Scientist: The target is a DUF4440 domain-containing protein from Alphaproteobacteria: MSTLEIVTKEIVDLHDFFTQWFNGTVERDQLAPRFLSHLDDNVIFIPPEGHILTGDMLKGGFDSGYGSNTDFRIEIRDVAIRQEIGDLVMATYTEWQIGATQSAHKNARVTSVLMKMTTPVTWLHIQETWLPDSVRDAGSFDF

The starting design is a 90-residue minibinder: SLEEMIIAALDSPDKEEKAKKIIKYIEETLEEMDNDPEVEEQNPLSKRQLEIMLENAKKVLKKFEEGDEEGGEEALELLYYLYFIIYYLQ

Predicted starting complex, target first:
Amino acid sequence: MSTLEIVTKEIVDLHDFFTQWFNGTVERDQLAPRFLSHLDDNVIFIPPEGHILTGDMLKGGFDSGYGSNTDFRIEIRDVAIRQEIGDLVMATYTEWQIGATQSAHKNARVTSVLMKMTTPVTWLHIQETWLPDSVRDAGSFDF
Amino acid sequence: SLEEMIIAALDSPDKEEKAKKIIKYIEETLEEMDNDPEVEEQNPLSKRQLEIMLENAKKVLKKFEEGDEEGGEEALELLYYLYFIIYYLQ
């Protein structure tokens, strides 16, 4: 598989898991194998508001947040490899949400990620920014 | 807001009383939602999300009432992380 194919599959699979986790349709014992085991010990997640979330915060919040949004759906688009340096990959993608807590239950984000091409792929850094309103409003939320 | 109340509780020497205030605030908000559908439409969190927050806030208070101060502080931190996952990641 190409780097783009591997990275795309990883991103899609993780966000399929998030959808299943928050809508309560996946077994709770899948948190570790499908999510936590893919995180570097020092992973940083930055949502569009600029808060800095650690792996421990993600673990604790996800564990308590199972089934917290039964209407939540995600579609991943526009995956692109931006840099490859040894086994490190920087990629971007857009994340489109319906049933979301914020933004009148619809939103769209562009995300930059740093990954290590281990097996499974290891997430090192995740940073999100809101897509412009005009881009969000022109996009499709039929998923 | 609920986020501000949780942050204030994390910084307070009187975390048990803050947990009681958080619980009361959520319970009052849920009651308002039962009486007026517009309240839910305008609230940052849905009724289900507030119910999950309430369940976890009650765990915080229970720990402090049992005299388990370390467990109460840990549960309060988890309540804050839960809020982040619900509001900022979804």

Where do they meet?

Colleague: Binder helix 5 lies across a largely hydrophobic patch that includes target F22, F45, L53, M57 and F62. Helix 4 and the binder's C-terminal end reach a polar rim around target S68, T101 and Q102. All structures and outcomes here are computed predictions, with no binding measurements behind them.

Scientist: What does V60T do?

Colleague: Predicted binding is essentially unchanged, so the starting design remains the parent. Neither valine nor threonine at this helix 4 position keeps in contact with the target. Binder Q90 loses its hydrogen bond to target S68, apparently at little cost.

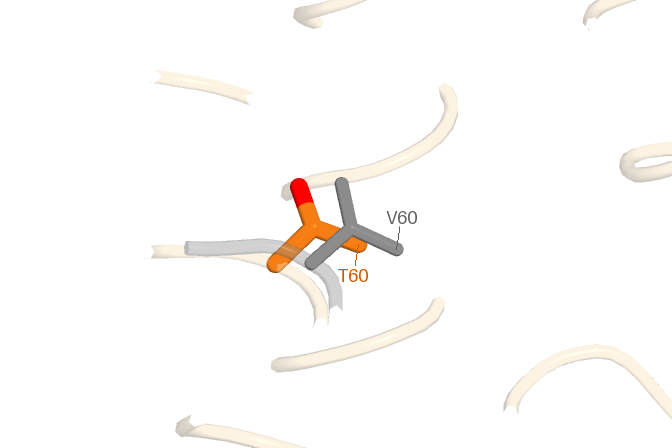
V60T, with the old side chain gray and the new one orange; target residues, blue in close-ups, are too distant to appear here. Here and below, any dashes link polar atoms that lie close in one sampled model; the discussion ignores those that don't recur across predictions.

Scientist: And Y88K?

Colleague: That variant is far less likely to bind, by the model. The helix 5 tyrosine rests against target P47, E49 and H51 and hydrogen-bonds to H51. Of these, lysine keeps only E49, and its backbone bond moves from target R109 to Q102. A positive charge beside the glutamate seems a poor substitute for the ring.

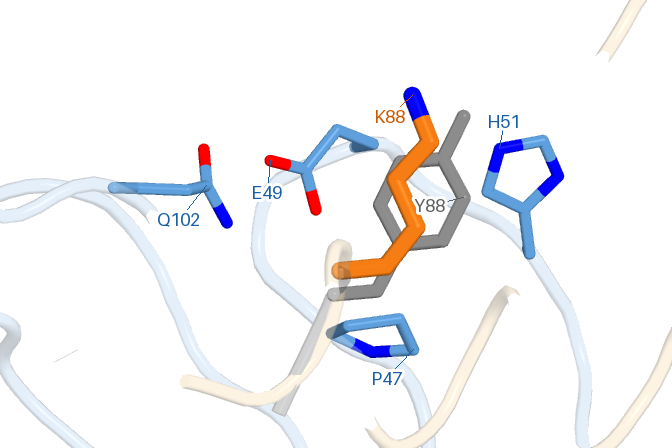
Y88K beside target P47, E49, H51 and Q102.

Scientist: What about L78A?

Colleague: It is predicted to destabilize the complex. This helix 5 leucine covers target G60, whereas alanine just grazes target S64. Binder Y81 picks up the glycine contact, but that apparently cannot replace the lost hydrophobic cover.

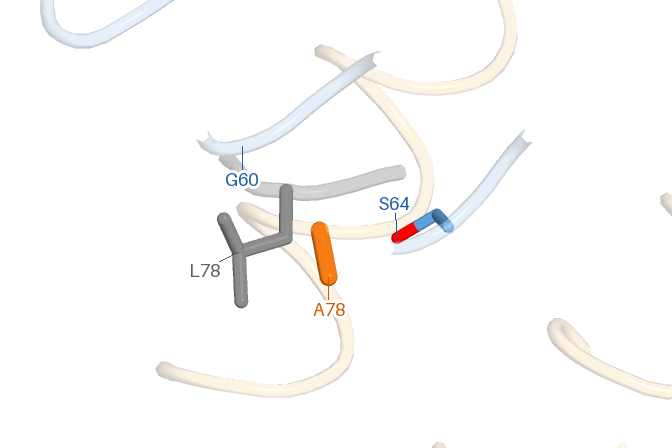
L78A with target G60 and S64.

Scientist: How does I85L fare?

Colleague: Binding becomes much less likely, by the model. Isoleucine, on helix 5, nestles among target F22, L58, G61 and F62. Leucine loses L58, and the backbone bonds from binder Y88 to target R109 and binder L89 to target Q97 disappear. The side chains are equal in size, so their different branching may disturb how the helix end sits.

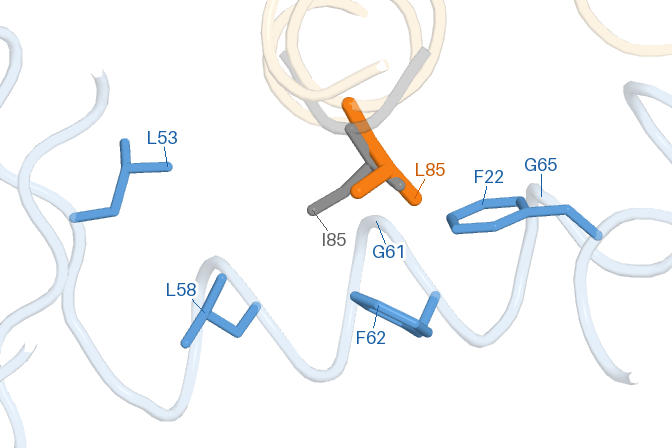
I85L among target F22, L58, G61 and F62.

Scientist: What happens with P44A?

Colleague: Predicted stability stays about level, and the parent is kept. Either loop residue only brushes target T101. Binder L89 loses its backbone bond to target Q97, which suggests that this bond alone is dispensable.

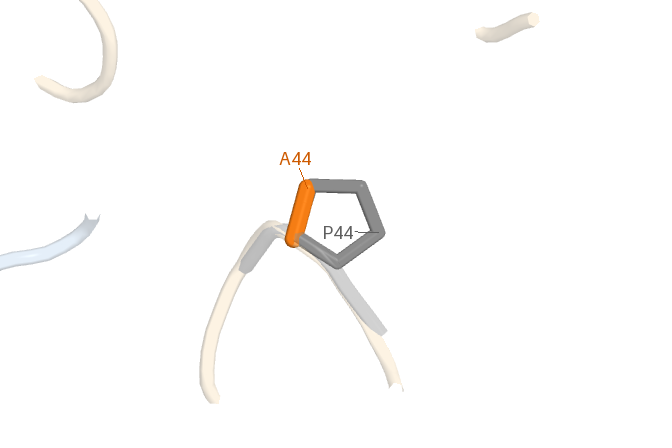
P44A, with no target residue near enough to show.

Scientist: And Y87P?

Colleague: The mutation is predicted to destabilize the complex severely. Tyrosine leans on target T101 and Q102, with a backbone bond to Q102. The proline cannot be placed reliably, so its contacts are unknown. Lacking an amide hydrogen, it may disrupt helix 5 as well as removing the ring.

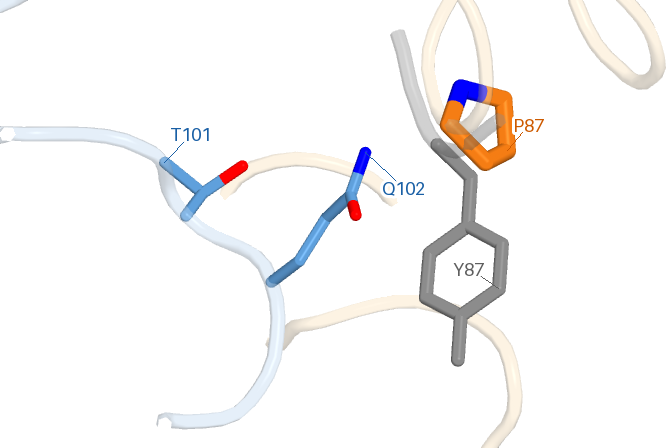
Y87P near target T101 and Q102.

Scientist: What does Y88V give?

Colleague: A design far less likely to bind, by the model. Valine retains target P47 and E49 and the backbone bond to target R109, but loses all contact with target H51. It is probably too short to span the surface that tyrosine covers.

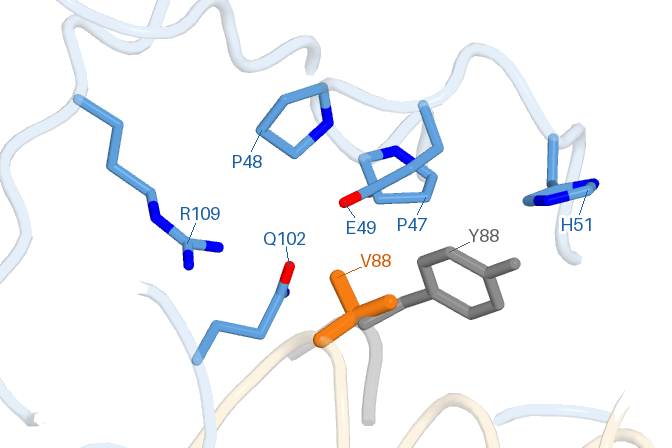
Y88V with target P47, E49, H51 and R109.

Scientist: How about I86Q?

Colleague: The prediction is a destabilized complex. Both helix 5 residues touch target S68 and bond through the backbone to target T101, and binder R48 even gains contact with S68. The contacts do not explain this result.

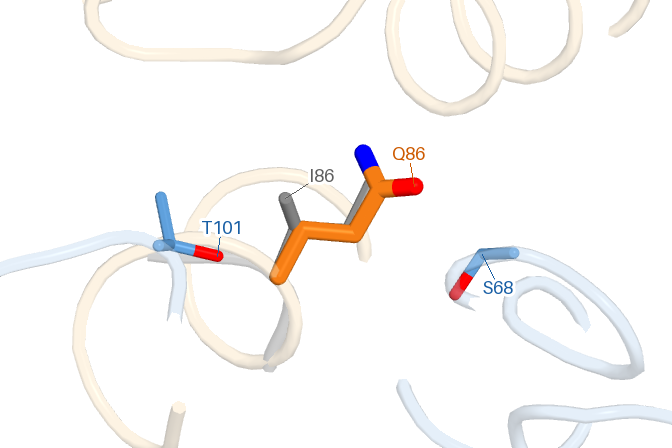
I86Q beside target S68 and T101.

Scientist: And Q49S?

Colleague: By the model, it is much less likely to bind. Glutamine reaches from helix 4 to hydrogen-bond with target T101, while serine scarcely meets that residue or target S68. Binder R48 also loses its bond to the backbone of target G67. Polarity without reach seems insufficient.

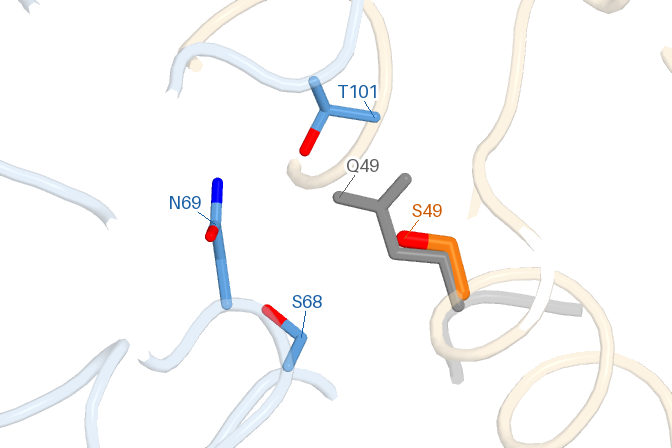
Q49S facing target S68, N69 and T101.

Scientist: What is the effect of I52A?

Colleague: It is expected to destabilize the complex. The helix 4 isoleucine sits against target S68, which alanine hardly reaches, and binder I86 and Q90 lose their contacts with that serine. Binder R48 gains contact with target S68 and T70, seemingly without making up for the missing bulk.

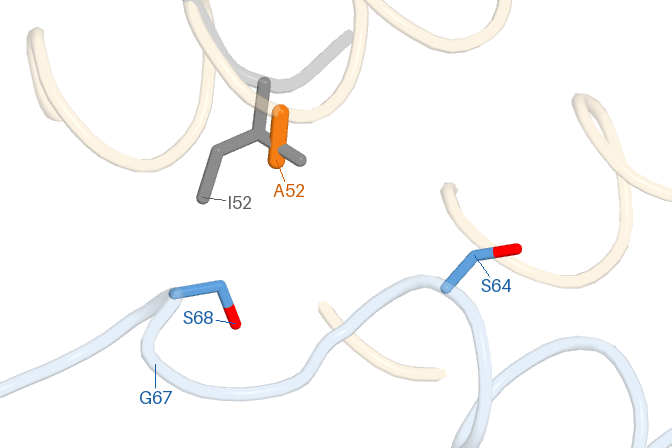
I52A with target S64, G67 and S68.

Scientist: What about Y88L?

Colleague: A large destabilization is predicted. Leucine still meets target P47, E49 and H51 and keeps the backbone bond to target R109, but cannot hydrogen-bond to H51. Hydrophobic contact alone appears inadequate, pointing to tyrosine's hydroxyl, its flat ring, or both.

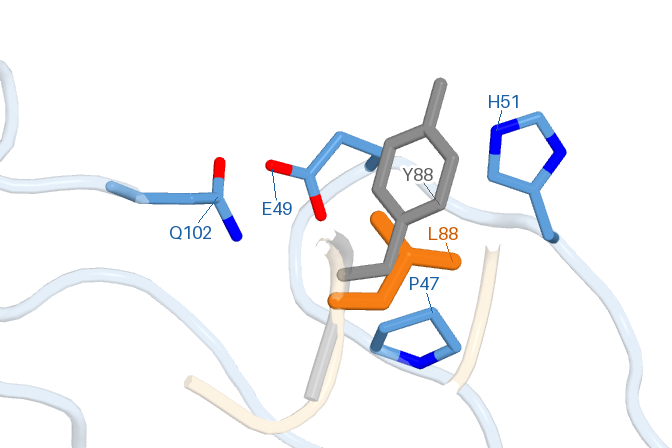
Y88L against target P47, E49, H51 and Q102.

Scientist: How does I52N compare with the parent?

Colleague: It is far less likely to bind, by the model. Asparagine trades contact with target S68 for a hydrogen bond to the backbone of target S64, and binder I86 and Q90 again let go of S68. Partly burying an amide may cost more than the new bond returns.

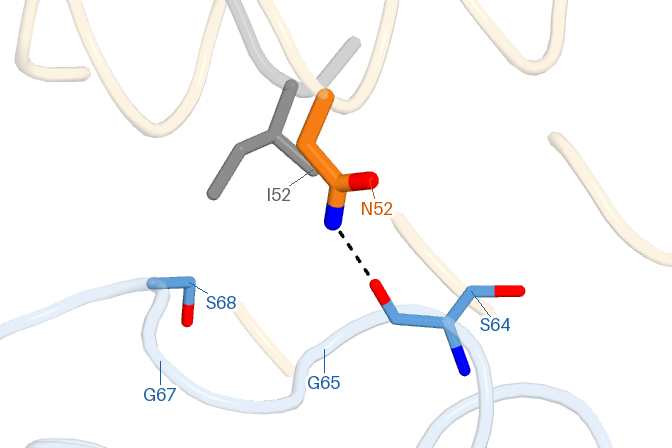
I52N near target S64, G65, G67 and S68.

Scientist: And Q49P?

Colleague: This mutation is predicted to destabilize the complex. Proline loses the hydrogen bond to target T101 and only skims the rim, while binder Q90 replaces binder Y87 against that threonine. The missing bond is a plausible cause, as with serine, though it is unclear why proline costs less.

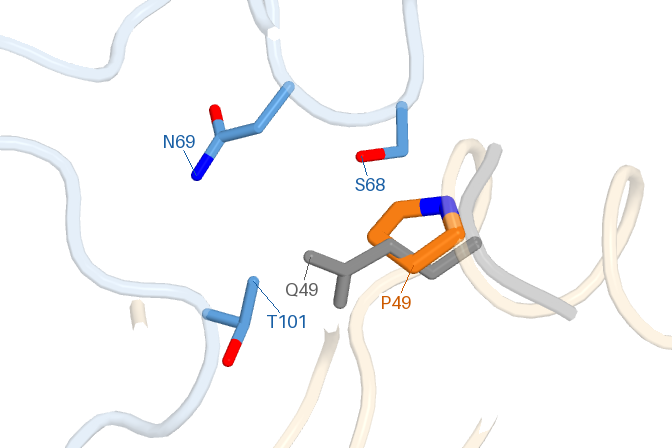
Q49P with target S68, N69 and T101.

Scientist: What does E3D do?

Colleague: It makes binding less likely, by the model. Glutamate on helix 1 has a glancing contact with target H51 that the shorter aspartate does not maintain. So faint a contact offers little explanation.

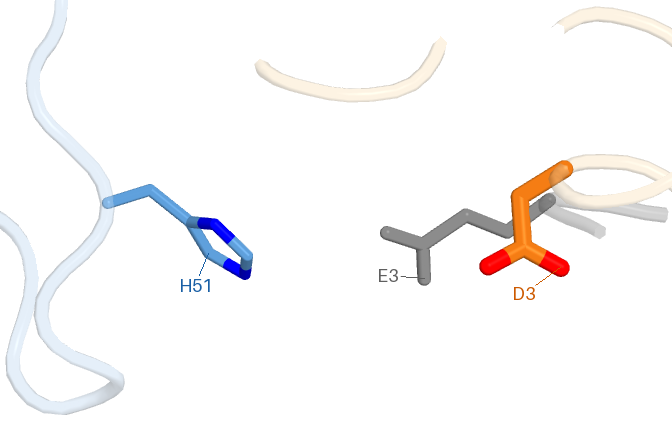
E3D and target H51.

Scientist: How about I85V?

Colleague: That variant is more likely to bind, by the model, and becomes the parent. Valine keeps target F22, G61 and F62 while giving up target L58. Leucine loses L58 too, so that contact cannot account for their opposite outcomes. Valine preserves isoleucine's beta branching with less bulk, which may suit the close approach to target G61.

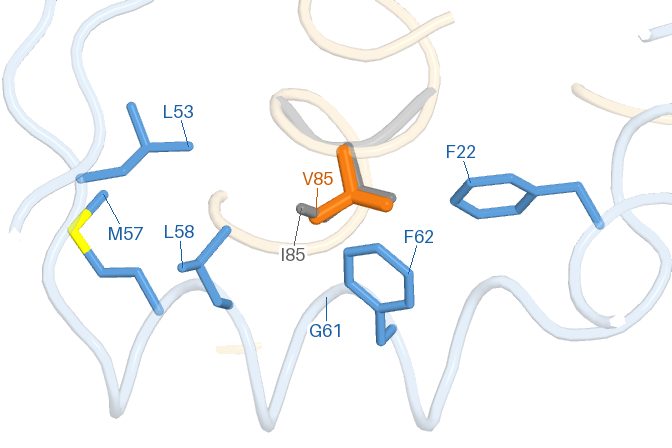
I85V among target F22, L58, G61 and F62.

Scientist: What does L45M do on that parent?

Colleague: The predicted effect is neutral, so it is not carried forward. Leucine and methionine alike make only marginal contact with target T101 from this loop position.

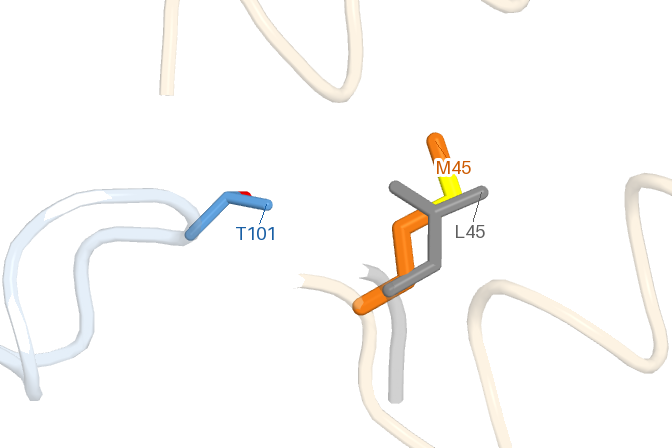
L45M beside target T101.

Scientist: And F84L?

Colleague: It is predicted to stabilize the complex, and joins I85V in the parent. This helix 5 position keeps target H51 and L53 but releases target M57. Binder L89 gains target P47, and binder Q90 forms a backbone-to-backbone bond with target Q102, while binder I86 and Q90 lose target S68. The smaller side chain may let the helix end settle more favorably.

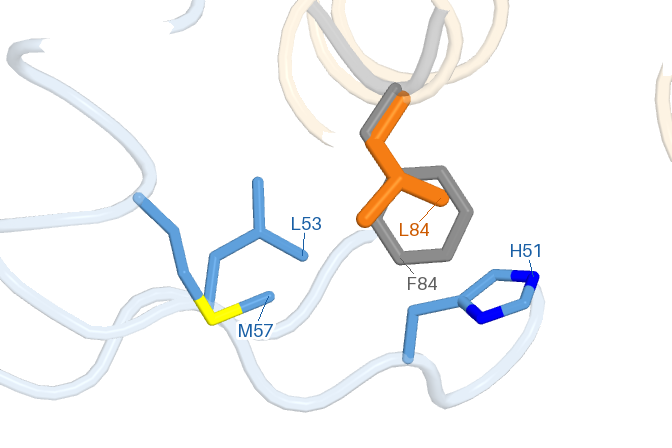
F84L with target H51, L53 and M57.

Scientist: What happens with L89Q?

Colleague: Binding is less likely, by the model, so the parent stands. At the end of helix 5, leucine contacts target F45, P47 and F62. Glutamine loses P47, though it adds a backbone bond to target R109. Its polar amide probably suits these aromatic surroundings poorly.

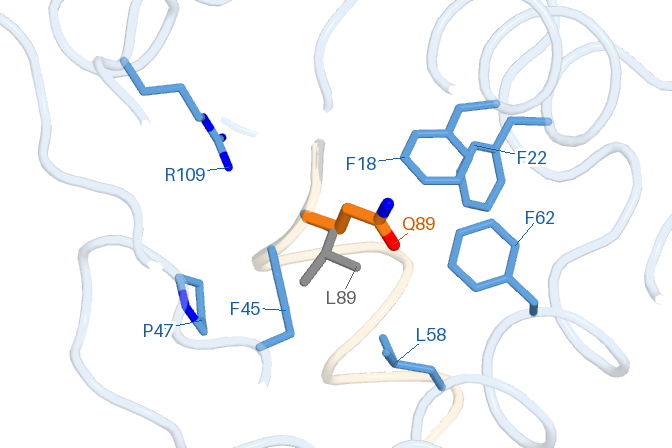
L89Q among target F45, P47, F62 and R109.

Scientist: Which design comes out best overall?

Colleague: F84L/I85V, which by the model is far more likely to bind than the starting design: SLEEMIIAALDSPDKEEKAKKIIKYIEETLEEMDNDPEVEEQNPLSKRQLEIMLENAKKVLKKFEEGDEEGGEEALELLYYLYLVIYYLQ

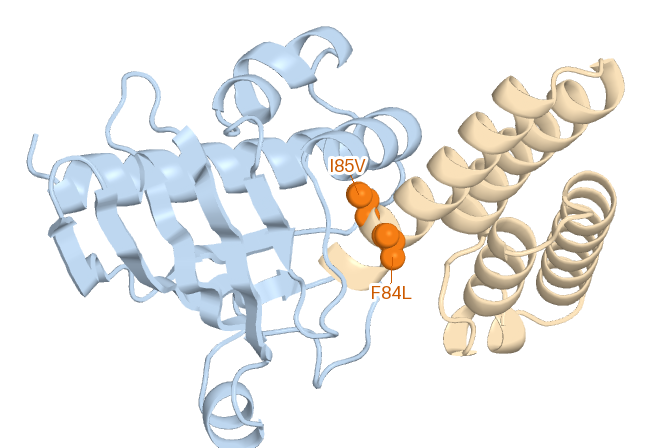
The final complex, with the target pale blue, the binder pale orange and the F84L/I85V side chains as orange spheres.

Scientist: So what does this target want from a binder?

Colleague: The predictions favor a helix with compact hydrophobic side chains at the center of the site: binder L84 against target H51 and L53, and beta-branched V85 against target F22, G61 and F62. Around them, they favor binder L78 over target G60, binder L89 among the target's phenylalanines, and binder Y88 with its ring and hydrogen bond at target H51. At the rim, they favor the reach of binder Q49 toward target T101 and the nonpolar bulk of binder I52 at target S68, with binder I86 and Y87 retained.

On the binder, the predictions argue against leucine at 85, polar amides at 52, 86 or 89, proline at 49 or 87, shortening at 3, 49, 52 or 78, and lysine, valine or leucine at 88. Fit appears to matter more than added contacts, since both favorable mutations shrink a hydrophobic side chain, while new hydrogen bonds at 52 and 89 do not rescue a polar replacement.